Client: My target is large ribosomal subunit protein uL14: MAAARGRGGQVGTKAKVSLGLPVGAVMNCADNSGAKNLYTIACFGIKGHLSKLPSASIGDMILCSVKKGSPKLRKKVLQAIVIRQRRPWRRRDGVFIYFEDNAGVIANPKGEMKGSQITGPVAKECADIWPKVASNAGSVV

My starting binder is a nanobody: QVQLQESGGGLVQAGGSLRLSCAVSGIIISDYMLYWYRQAPGKQRELVAIIVARDFTYYADSAKGRFTISRDNTKNTVYLQMDNLKPEDTAVYYCNADDGFDDYWGQGTQVTVSS

Predicted complex (target, then binder):
């Protein structure tokens, strides 16, 4: 499985991807943590730089809140990794790809997921960066 | 046993400064997202500041430009430097540490800003 190759890799080596998720965007929560959606509060890429990004793309970390889901999760600002985006982006072979939804998974600063399962595919760009996300993915596209 | 103990609160005149400390035991703070929240009487608890790995910080609009969150990993301590305090900043301030699996809260420290 190609996902294992991202284990131990350096954070910050992400391929360029068109930014599809601005601050204020709501995405599906694809894990089984109890959250149904994620509201984007801040985007800081995979590096956590001092500069905030205005938008996120697949493989980025975001600060988010849960607007639908378990009460424990709904009142707190959390961190998530974007796994799918609707905004198309170009892969190195020249093919454009997109997903039918925007989705993320709740994760800690180390990239470990709160949930243990992911619904739907994980973009390859995300799986290459985040080994713990890749290990929980049923499919990588 | 995990403990978060806030200190440094008190009474201060408007325009003044306070530095809150949150001493943490039982966990290593470098593995956690670290927060300051506050709650004024009759209001919901609200976010003030966040510090995450590699020292990325985020501030609520009410805190931007006046408050600074920081940490000292060798002392396992989180700080909130509050400058140019206003009466609206009067609240109980809570430290919170969260690793995505477990979260821990302190008991809170009172900050009162007189006009």
């Amino acid at each position: 499985m190609a996902a294992a190759r991202g284990r131990g890799g350096q954070v910050g080596t992400k391929a360029k991807v068109s930014l599809g998720l601005p601050v204020g965007a709501v995405m599906n929560c694809a894990d089984n943590s109890g959250a149904k959606n994620l509201y984007t509060i801040a985007c800081f890429g995979i590096k956590g730089h001092l500069s905030k990004l205005p938008s996120a793309s697949i493989g980025d970390m975001i600060l988010c809140s849960v607007k639908k889901g378990s009460p424990k999760l709904r009142k707190k600002v959390l961190q998530a990794i974007v796994i799918r985006q609707r905004r198309p982006w170009r892969r190195r072979d020249g093919v454009f790809i997109y997903f039918e939804d925007n989705a993320g998974v709740i994760a800690n600063p180390k990239g470990e997921m709160k949930g243990s399962q992911i619904t739907g595919p994980v973009a390859k760009e995300c799986a290459d960066i985040w080994p713990k996300v890749a290990s929980n993915a049923g499919s990588v596209v | 046993q995990v403990q978060l103990q806030e200190s440094g609160g008190g009474l201060v005149q408007a325009g003044g400064s306070l530095r809150l400390s949150c001493a943490v035991s039982g966990i290593i703070i470098s593995d956690y997202m670290l927060y300051w929240y506050r709650q004024a009487p009759g209001k919901q608890r609200e976010l003030v500041a966040i510090i995450v790995a590699r020292d990325f910080t985020y501030y609520a609009d009410s805190a931007k430009g006046r408050f600074t969150i920081s940490r000292d990993n060798t002392k396992n301590t989180v700080y909130l430097q509050m400058d140019n305090l206003k009466p609206e900043d009067t609240a109980v301030y809570y430290c919170n540490a969260d690793d995505g699996f477990d979260d821990y809260w302190g008991q809170g420290t009172q900050v009162t800003v007189s006009s």

Where does it sit?

Consultant: On strands bearing the target's Ile41, Phe44, Leu63, Gln79 and Ile106, and on loops bearing its Lys47, Lys76 and Asn108 through Lys114. The structures and effects I describe are computed predictions, plausible but unmeasured. Numbering runs sequentially along each chain, without an antibody scheme. Each step is compared with the parent, the best design so far.

Client: The binder's Asp98 and Asp103, in CDR3, both form salt bridges with target Lys76. Would you expect Asp98Glu with Asp103Glu to loosen the hold?

Consultant: Yes, it is predicted to loosen. Both bridges survive, but residue 98 stops packing against Lys76, and binder Asn96 loses its hydrogen bond to that lysine. The longer acids probably fit this cluster less neatly.

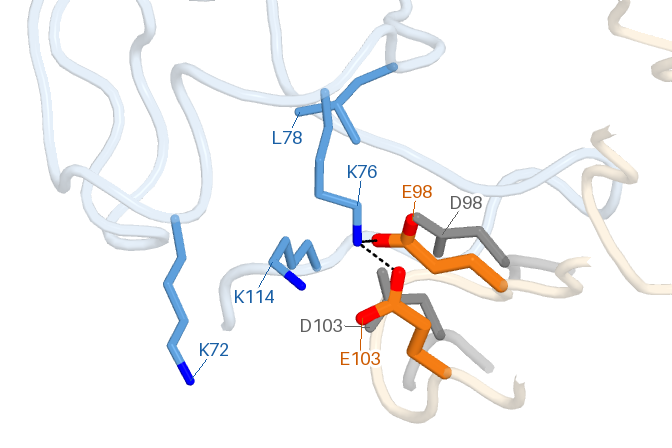
Asp98Glu and Asp103Glu near target Lys76, with old side chains gray, new ones orange and target residues blue. Dashes in these pictures mark polar contacts in a single prediction; the text follows the consensus of the predictions, so the two can differ.

Client: Binder Phe56, in CDR2, touches target Phe44, Gly48, His49, Lys52 and Leu63. Does Phe56Trp, with Asp98Ser at the Lys76 bridge, bind more tightly or more loosely?

Consultant: More loosely, by prediction. No reliable placement emerges, so contacts cannot explain it. The bulkier ring or the missing charge could be responsible.

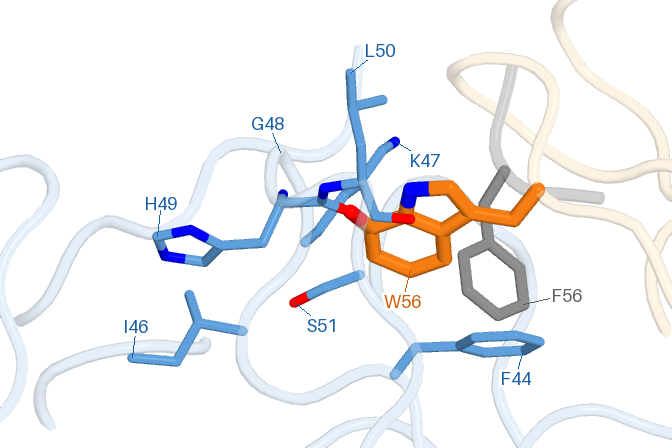
Phe56Trp near target Phe44 and Ile46 through Ser51.

Client: Binder Arg54, in CDR2, rests against target Lys47, and binder Phe101, in CDR3, against Glu112, Met113 and Lys114. Does Arg54Glu with Phe101Val improve or spoil binding?

Consultant: It badly spoils predicted binding. The binder's position becomes uncertain, and I cannot separate the charge reversal from the loss of the ring.

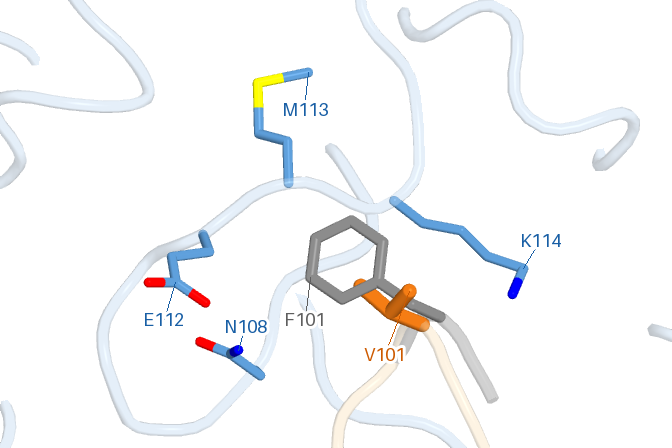
Phe101Val near target Asn108, Glu112, Met113 and Lys114.

Client: In CDR3, Asp99 hydrogen-bonds through its backbone to target Asn108. What would you expect Asp99Asn to do to binding, if anything?

Consultant: Probably nothing; the prediction is about level, so the starting design remains the parent. The backbone bond persists and apparently has no need of the charge.

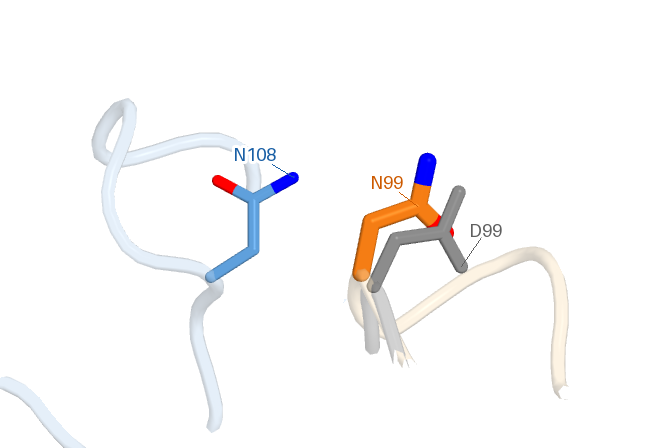
Asp99Asn beside target Asn108.

Client: Binder Tyr58, in CDR2, lies against target Ile41 and Leu63. Would you expect Tyr58His, with Arg54Phe beside target Lys47 and Asp99Asn again, to loosen the hold?

Consultant: No, the modelled hold tightens, and this becomes the parent. Phe54 reaches target Phe44 and Ile46 as well as Lys47, while His58 and Asn99 keep their predecessors' contacts. Binder Ala53 gains a backbone hydrogen bond to target Gln79 and contact with Pro109, although binder Asp31 loses its salt bridge to target Lys110. A nonpolar ring plausibly suits the patch around Lys47 better than another positive charge, but this step alone cannot assign credit.

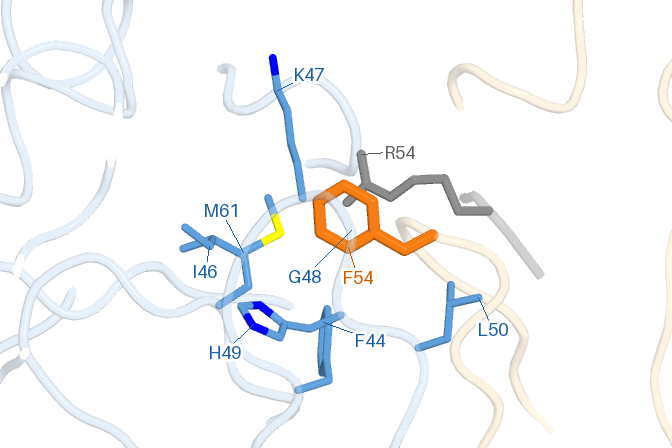
Arg54Phe near target Phe44, Ile46 and Lys47.

Client: Phe54Gly removes that ring from target Phe44, Ile46 and Lys47. Is binding tighter or looser than the parent's?

Consultant: Looser, in the model. Glycine makes no lasting contact, binder Val52 and Ala53 both lose target Gln79, and Ala53 also loses Pro109. The ring seems both to supply contact and to seat its neighbours.

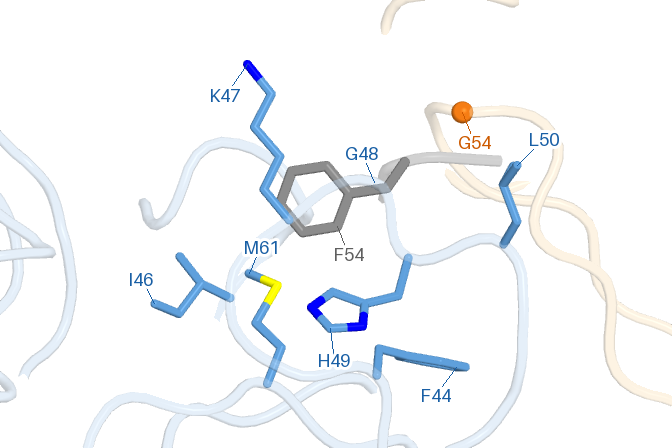
Phe54Gly near target Phe44, Ile46 and Lys47.

Client: In CDR1, Tyr32 grazes target Pro109, while Tyr35 lies against target Lys76 and hydrogen-bonds to Val77's backbone. Do Tyr32Trp and Tyr35Asn, with His58Leu over target Ile41 and Leu63, improve or spoil binding?

Consultant: They are predicted to spoil it. Neither Trp32 nor Asn35 holds a contact, and Leu58 only skims the surface. Binder Met33 also loses target Leu78, Gln79 and Pro109. Asparagine is probably too short to replace Tyr35, though any of these mutations may contribute.

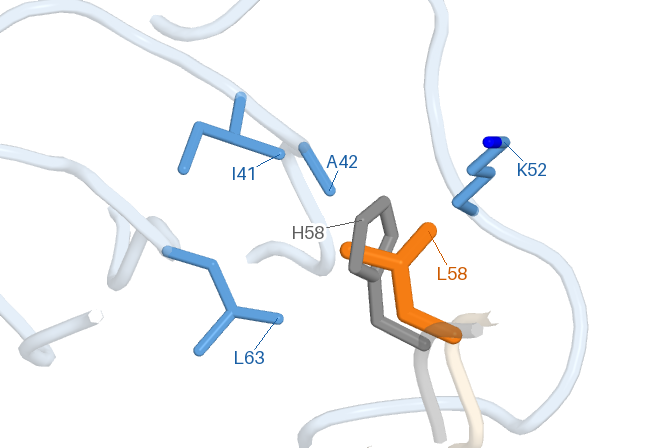
His58Leu near target Ile41, Ala42, Lys52 and Leu63.

Client: Binder Phe56 now touches target Ala42, Phe44 and Lys52, and Gly100, in CDR3, makes a backbone hydrogen bond to target Lys114. What would Phe56Glu with Gly100Glu do to binding?

Consultant: Probably weaken it greatly. The prediction offers no dependable arrangement to inspect. Acids may look attractive near lysines, but my guess is that charge cannot replace the ring's packing.

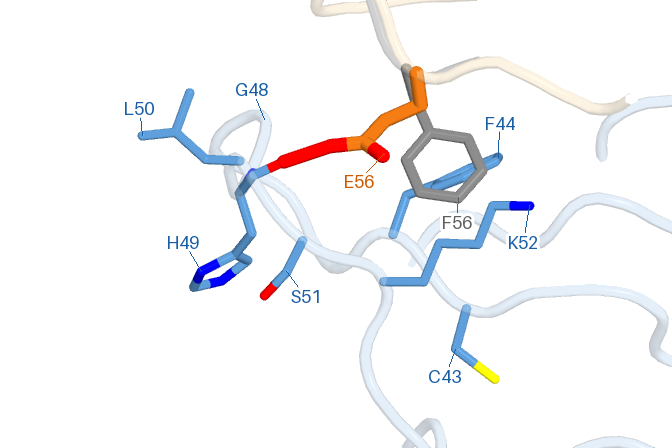
Phe56Glu near target Phe44, Gly48, His49 and Lys52.

Client: Back to the binder tyrosines beside target Pro109, Lys76 and Val77. Would you expect Tyr32Ile with Tyr35Leu to loosen the hold?

Consultant: Yes, the computed hold loosens. Neither replacement stays in touch with the target, and binder Ala53 loses its bond to target Gln79. Leucine has no hydroxyl to offer Val77's backbone, which may matter, but Tyr35 is again not changed alone.

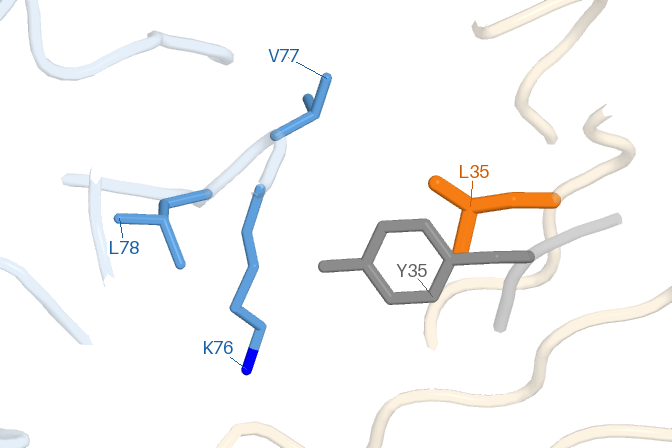
Tyr35Leu near target Lys76, Val77 and Leu78.

Client: Binder Phe56 sits against target Ala42, Phe44 and Lys52, and binder Phe101 now against Glu112. Does Phe56Ile with Phe101Trp bind more tightly or more loosely?

Consultant: More loosely, as modelled. Ile56 keeps target Phe44 and picks up Gly48 but gives up Ala42 and Lys52, while Trp101 makes only glancing contacts. Both replacements are hydrophobic, so shape probably matters at one or both positions.

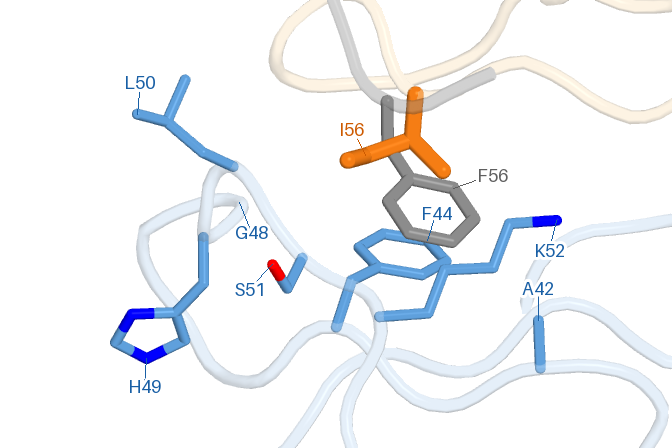
Phe56Ile near target Ala42, Phe44, Gly48 and Lys52.

Client: Asp102, in CDR3, has no regular contact with the target. Does Asp102Asn tend to improve or spoil binding?

Consultant: It improves predicted binding and joins the parent. Asn102 has no regular contact either. Elsewhere, binder Ala53 gains target Met61, and binder Leu47 loses target Val77. These contacts do not clearly explain the gain; removing the charge may alter how the loop settles.

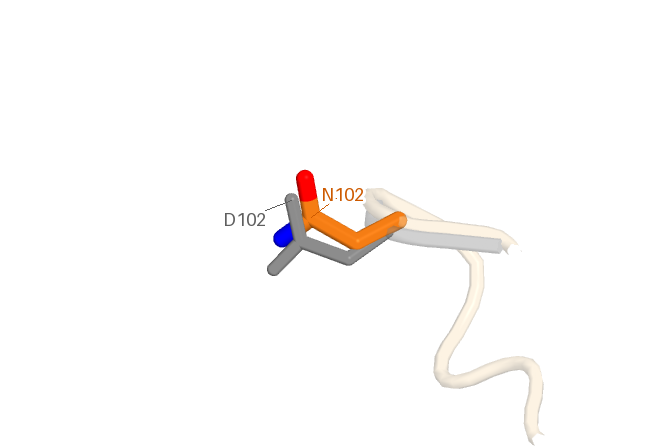
Asp102Asn, with no target residue close enough to draw.

Client: Binder Phe54 still covers target Phe44, Ile46 and Lys47. What would you expect Phe54His to do to binding?

Consultant: Weaken it, the model suggests. His54 touches target Lys47 and Gly48 but leaves Phe44 and Ile46, and binder Ala53 loses both target Met61 and its bond to Gln79. A smaller, more polar ring seems a poorer match for this hydrophobic patch.

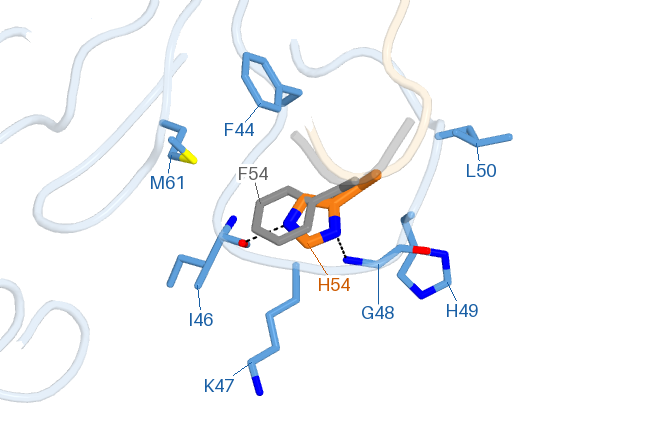
Phe54His near target Phe44, Ile46, Lys47 and Gly48.

Client: Asp31, in CDR1, leans on target Lys110, and binder Gly100 has only its backbone bond to target Lys114. Would you expect Asp31Gly with Gly100Leu to loosen the hold?

Consultant: No, it is predicted to tighten greatly, and both mutations carry forward. Leu100 keeps the backbone bond and nestles against target Ile106, Ala107, Asn108 and Lys114. Gly31 merely brushes target Asn108, Pro109 and Lys110. Leucine probably covers nonpolar surface that glycine leaves bare, although the mutations arrive together.

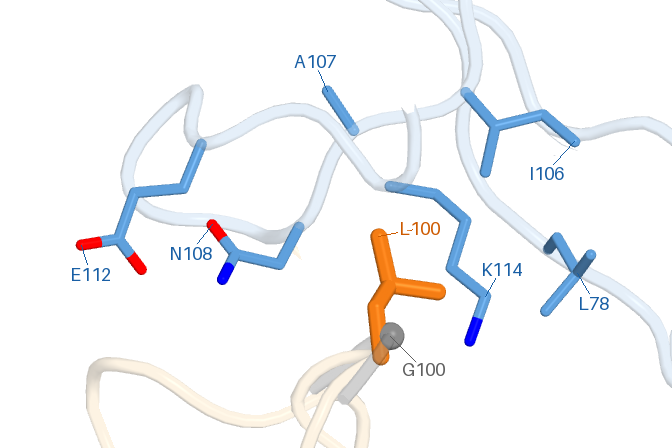
Gly100Leu near target Ile106, Ala107, Asn108 and Lys114.

Client: Binder Ile50, in CDR2, touches target Leu63 and Val77, and Asn96, in CDR3, hydrogen-bonds to target Lys76. With Ile50Asp, Asn96Asp and Gly31Leu at that lightly touching glycine, is binding tighter or looser?

Consultant: Far looser, by prediction, even though Asp96 forms a salt bridge with Lys76 and Leu31 meets target Lys110. Asp50 hardly reaches Leu63 and Val77, and binder Met33 loses target Leu78. Putting a charge against hydrophobic side chains is a likely cost, though it is not isolated here.

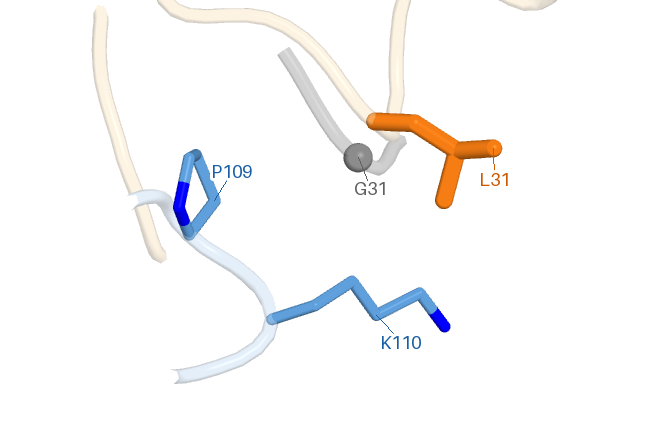
Gly31Leu near target Pro109 and Lys110.

Client: Binder Phe54 covers the target's Phe44 patch, His58 its Ile41 and Leu63, and Leu100 its Ile106 patch. Do Phe54Tyr, His58Pro and Leu100Met improve or spoil binding?

Consultant: They severely spoil modelled binding, leaving no trustworthy picture of the contacts. Proline may distort the backbone at the end of CDR2, but the added hydroxyl or the more flexible methionine could also cost something.

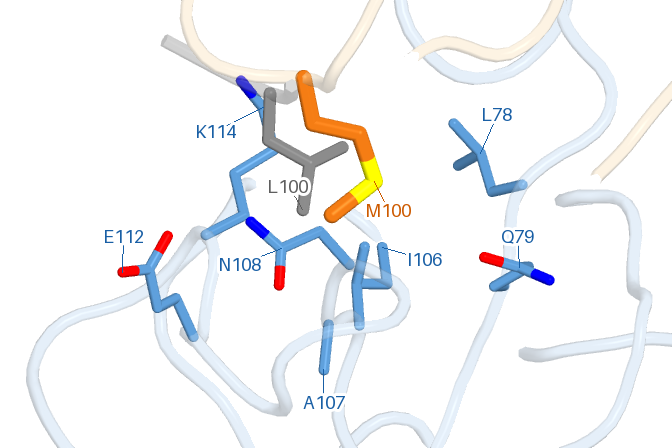
Leu100Met near target Ile106, Ala107, Asn108 and Lys114.

Client: Binder Gly31 brushes target Asn108 through Lys110, and binder Asn99 bonds to Asn108 through its backbone. What would restoring both aspartates, with Gly31Asp and Asn99Asp, do to binding?

Consultant: Probably nothing; predicted binding is about the same, and the parent stays. Asp31 rests on Lys110 again, and Asp99 keeps the backbone bond. Since Gly31 appears dispensable, the earlier large gain most likely belongs to Leu100.

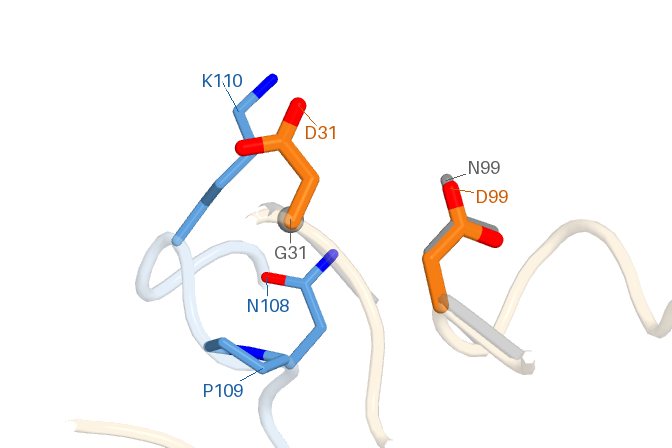
Gly31Asp and Asn99Asp near target Asn108, Pro109 and Lys110.

Client: Binder Val52, in CDR2, touches target Phe44, Leu63 and Gln79, and binder Phe101 touches Glu112. Would you expect Val52Ile with Phe101Tyr to loosen the hold?

Consultant: Yes, the predicted hold loosens. Tyr101 keeps Glu112 and adds a hydrogen bond to target Met113's backbone, and binder His58 gains one to target Lys52. However, Ile52 loses Leu63, and binder Phe56 loses target Ala42. Disturbed packing may outweigh the new bonds.

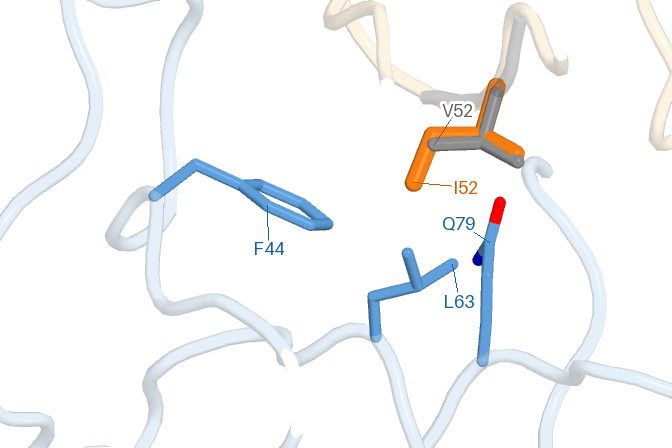
Val52Ile near target Phe44, Leu63 and Gln79.

Client: Which design comes out best?

Consultant: The one carrying Asp31Gly, Arg54Phe, Tyr58His, Asp99Asn, Gly100Leu and Asp102Asn, predicted to bind far better than the start, with a confidently modelled interface: QVQLQESGGGLVQAGGSLRLSCAVSGIIISGYMLYWYRQAPGKQRELVAIIVAFDFTHYADSAKGRFTISRDNTKNTVYLQMDNLKPEDTAVYYCNADNLFNDYWGQGTQVTVSS

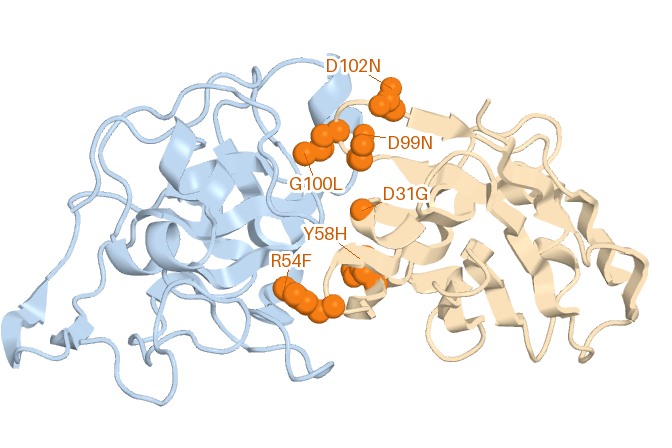
The whole final complex, with the target pale blue, the binder pale orange and side chains that differ from the start as orange spheres.

Client: So what does this target want from a binder?

Consultant: The predictions favor well-fitted hydrophobic side chains on two patches. One takes binder Leu100 against target Ile106 and Ala107. The other takes binder Phe54 against target Phe44 and Ile46, with binder Ile50, Val52, Phe56 and His58 extending the cover toward target Leu63 and Ile41.

They also favor keeping the polar anchors: binder Asn96 and the short acids Asp98 and Asp103 around target Lys76, and binder Tyr35 bonded to target Val77's backbone. Binder Met33 and Ala53 engage target Gln79 and Pro109. In the binder, position 31 accepts glycine or aspartate, 99 accepts asparagine or aspartate, and 102 does better as asparagine, for unclear reasons.

The clearest things to avoid are glycine and histidine at binder position 54. On the less certain evidence of combined mutations, the predictions also discourage acids on the hydrophobic patches, longer acids at 98 and 103, proline at 58, and replacing Tyr35, Phe56 or Phe101. An extra salt bridge or hydrogen bond does not ensure a predicted gain when packing is lost alongside it.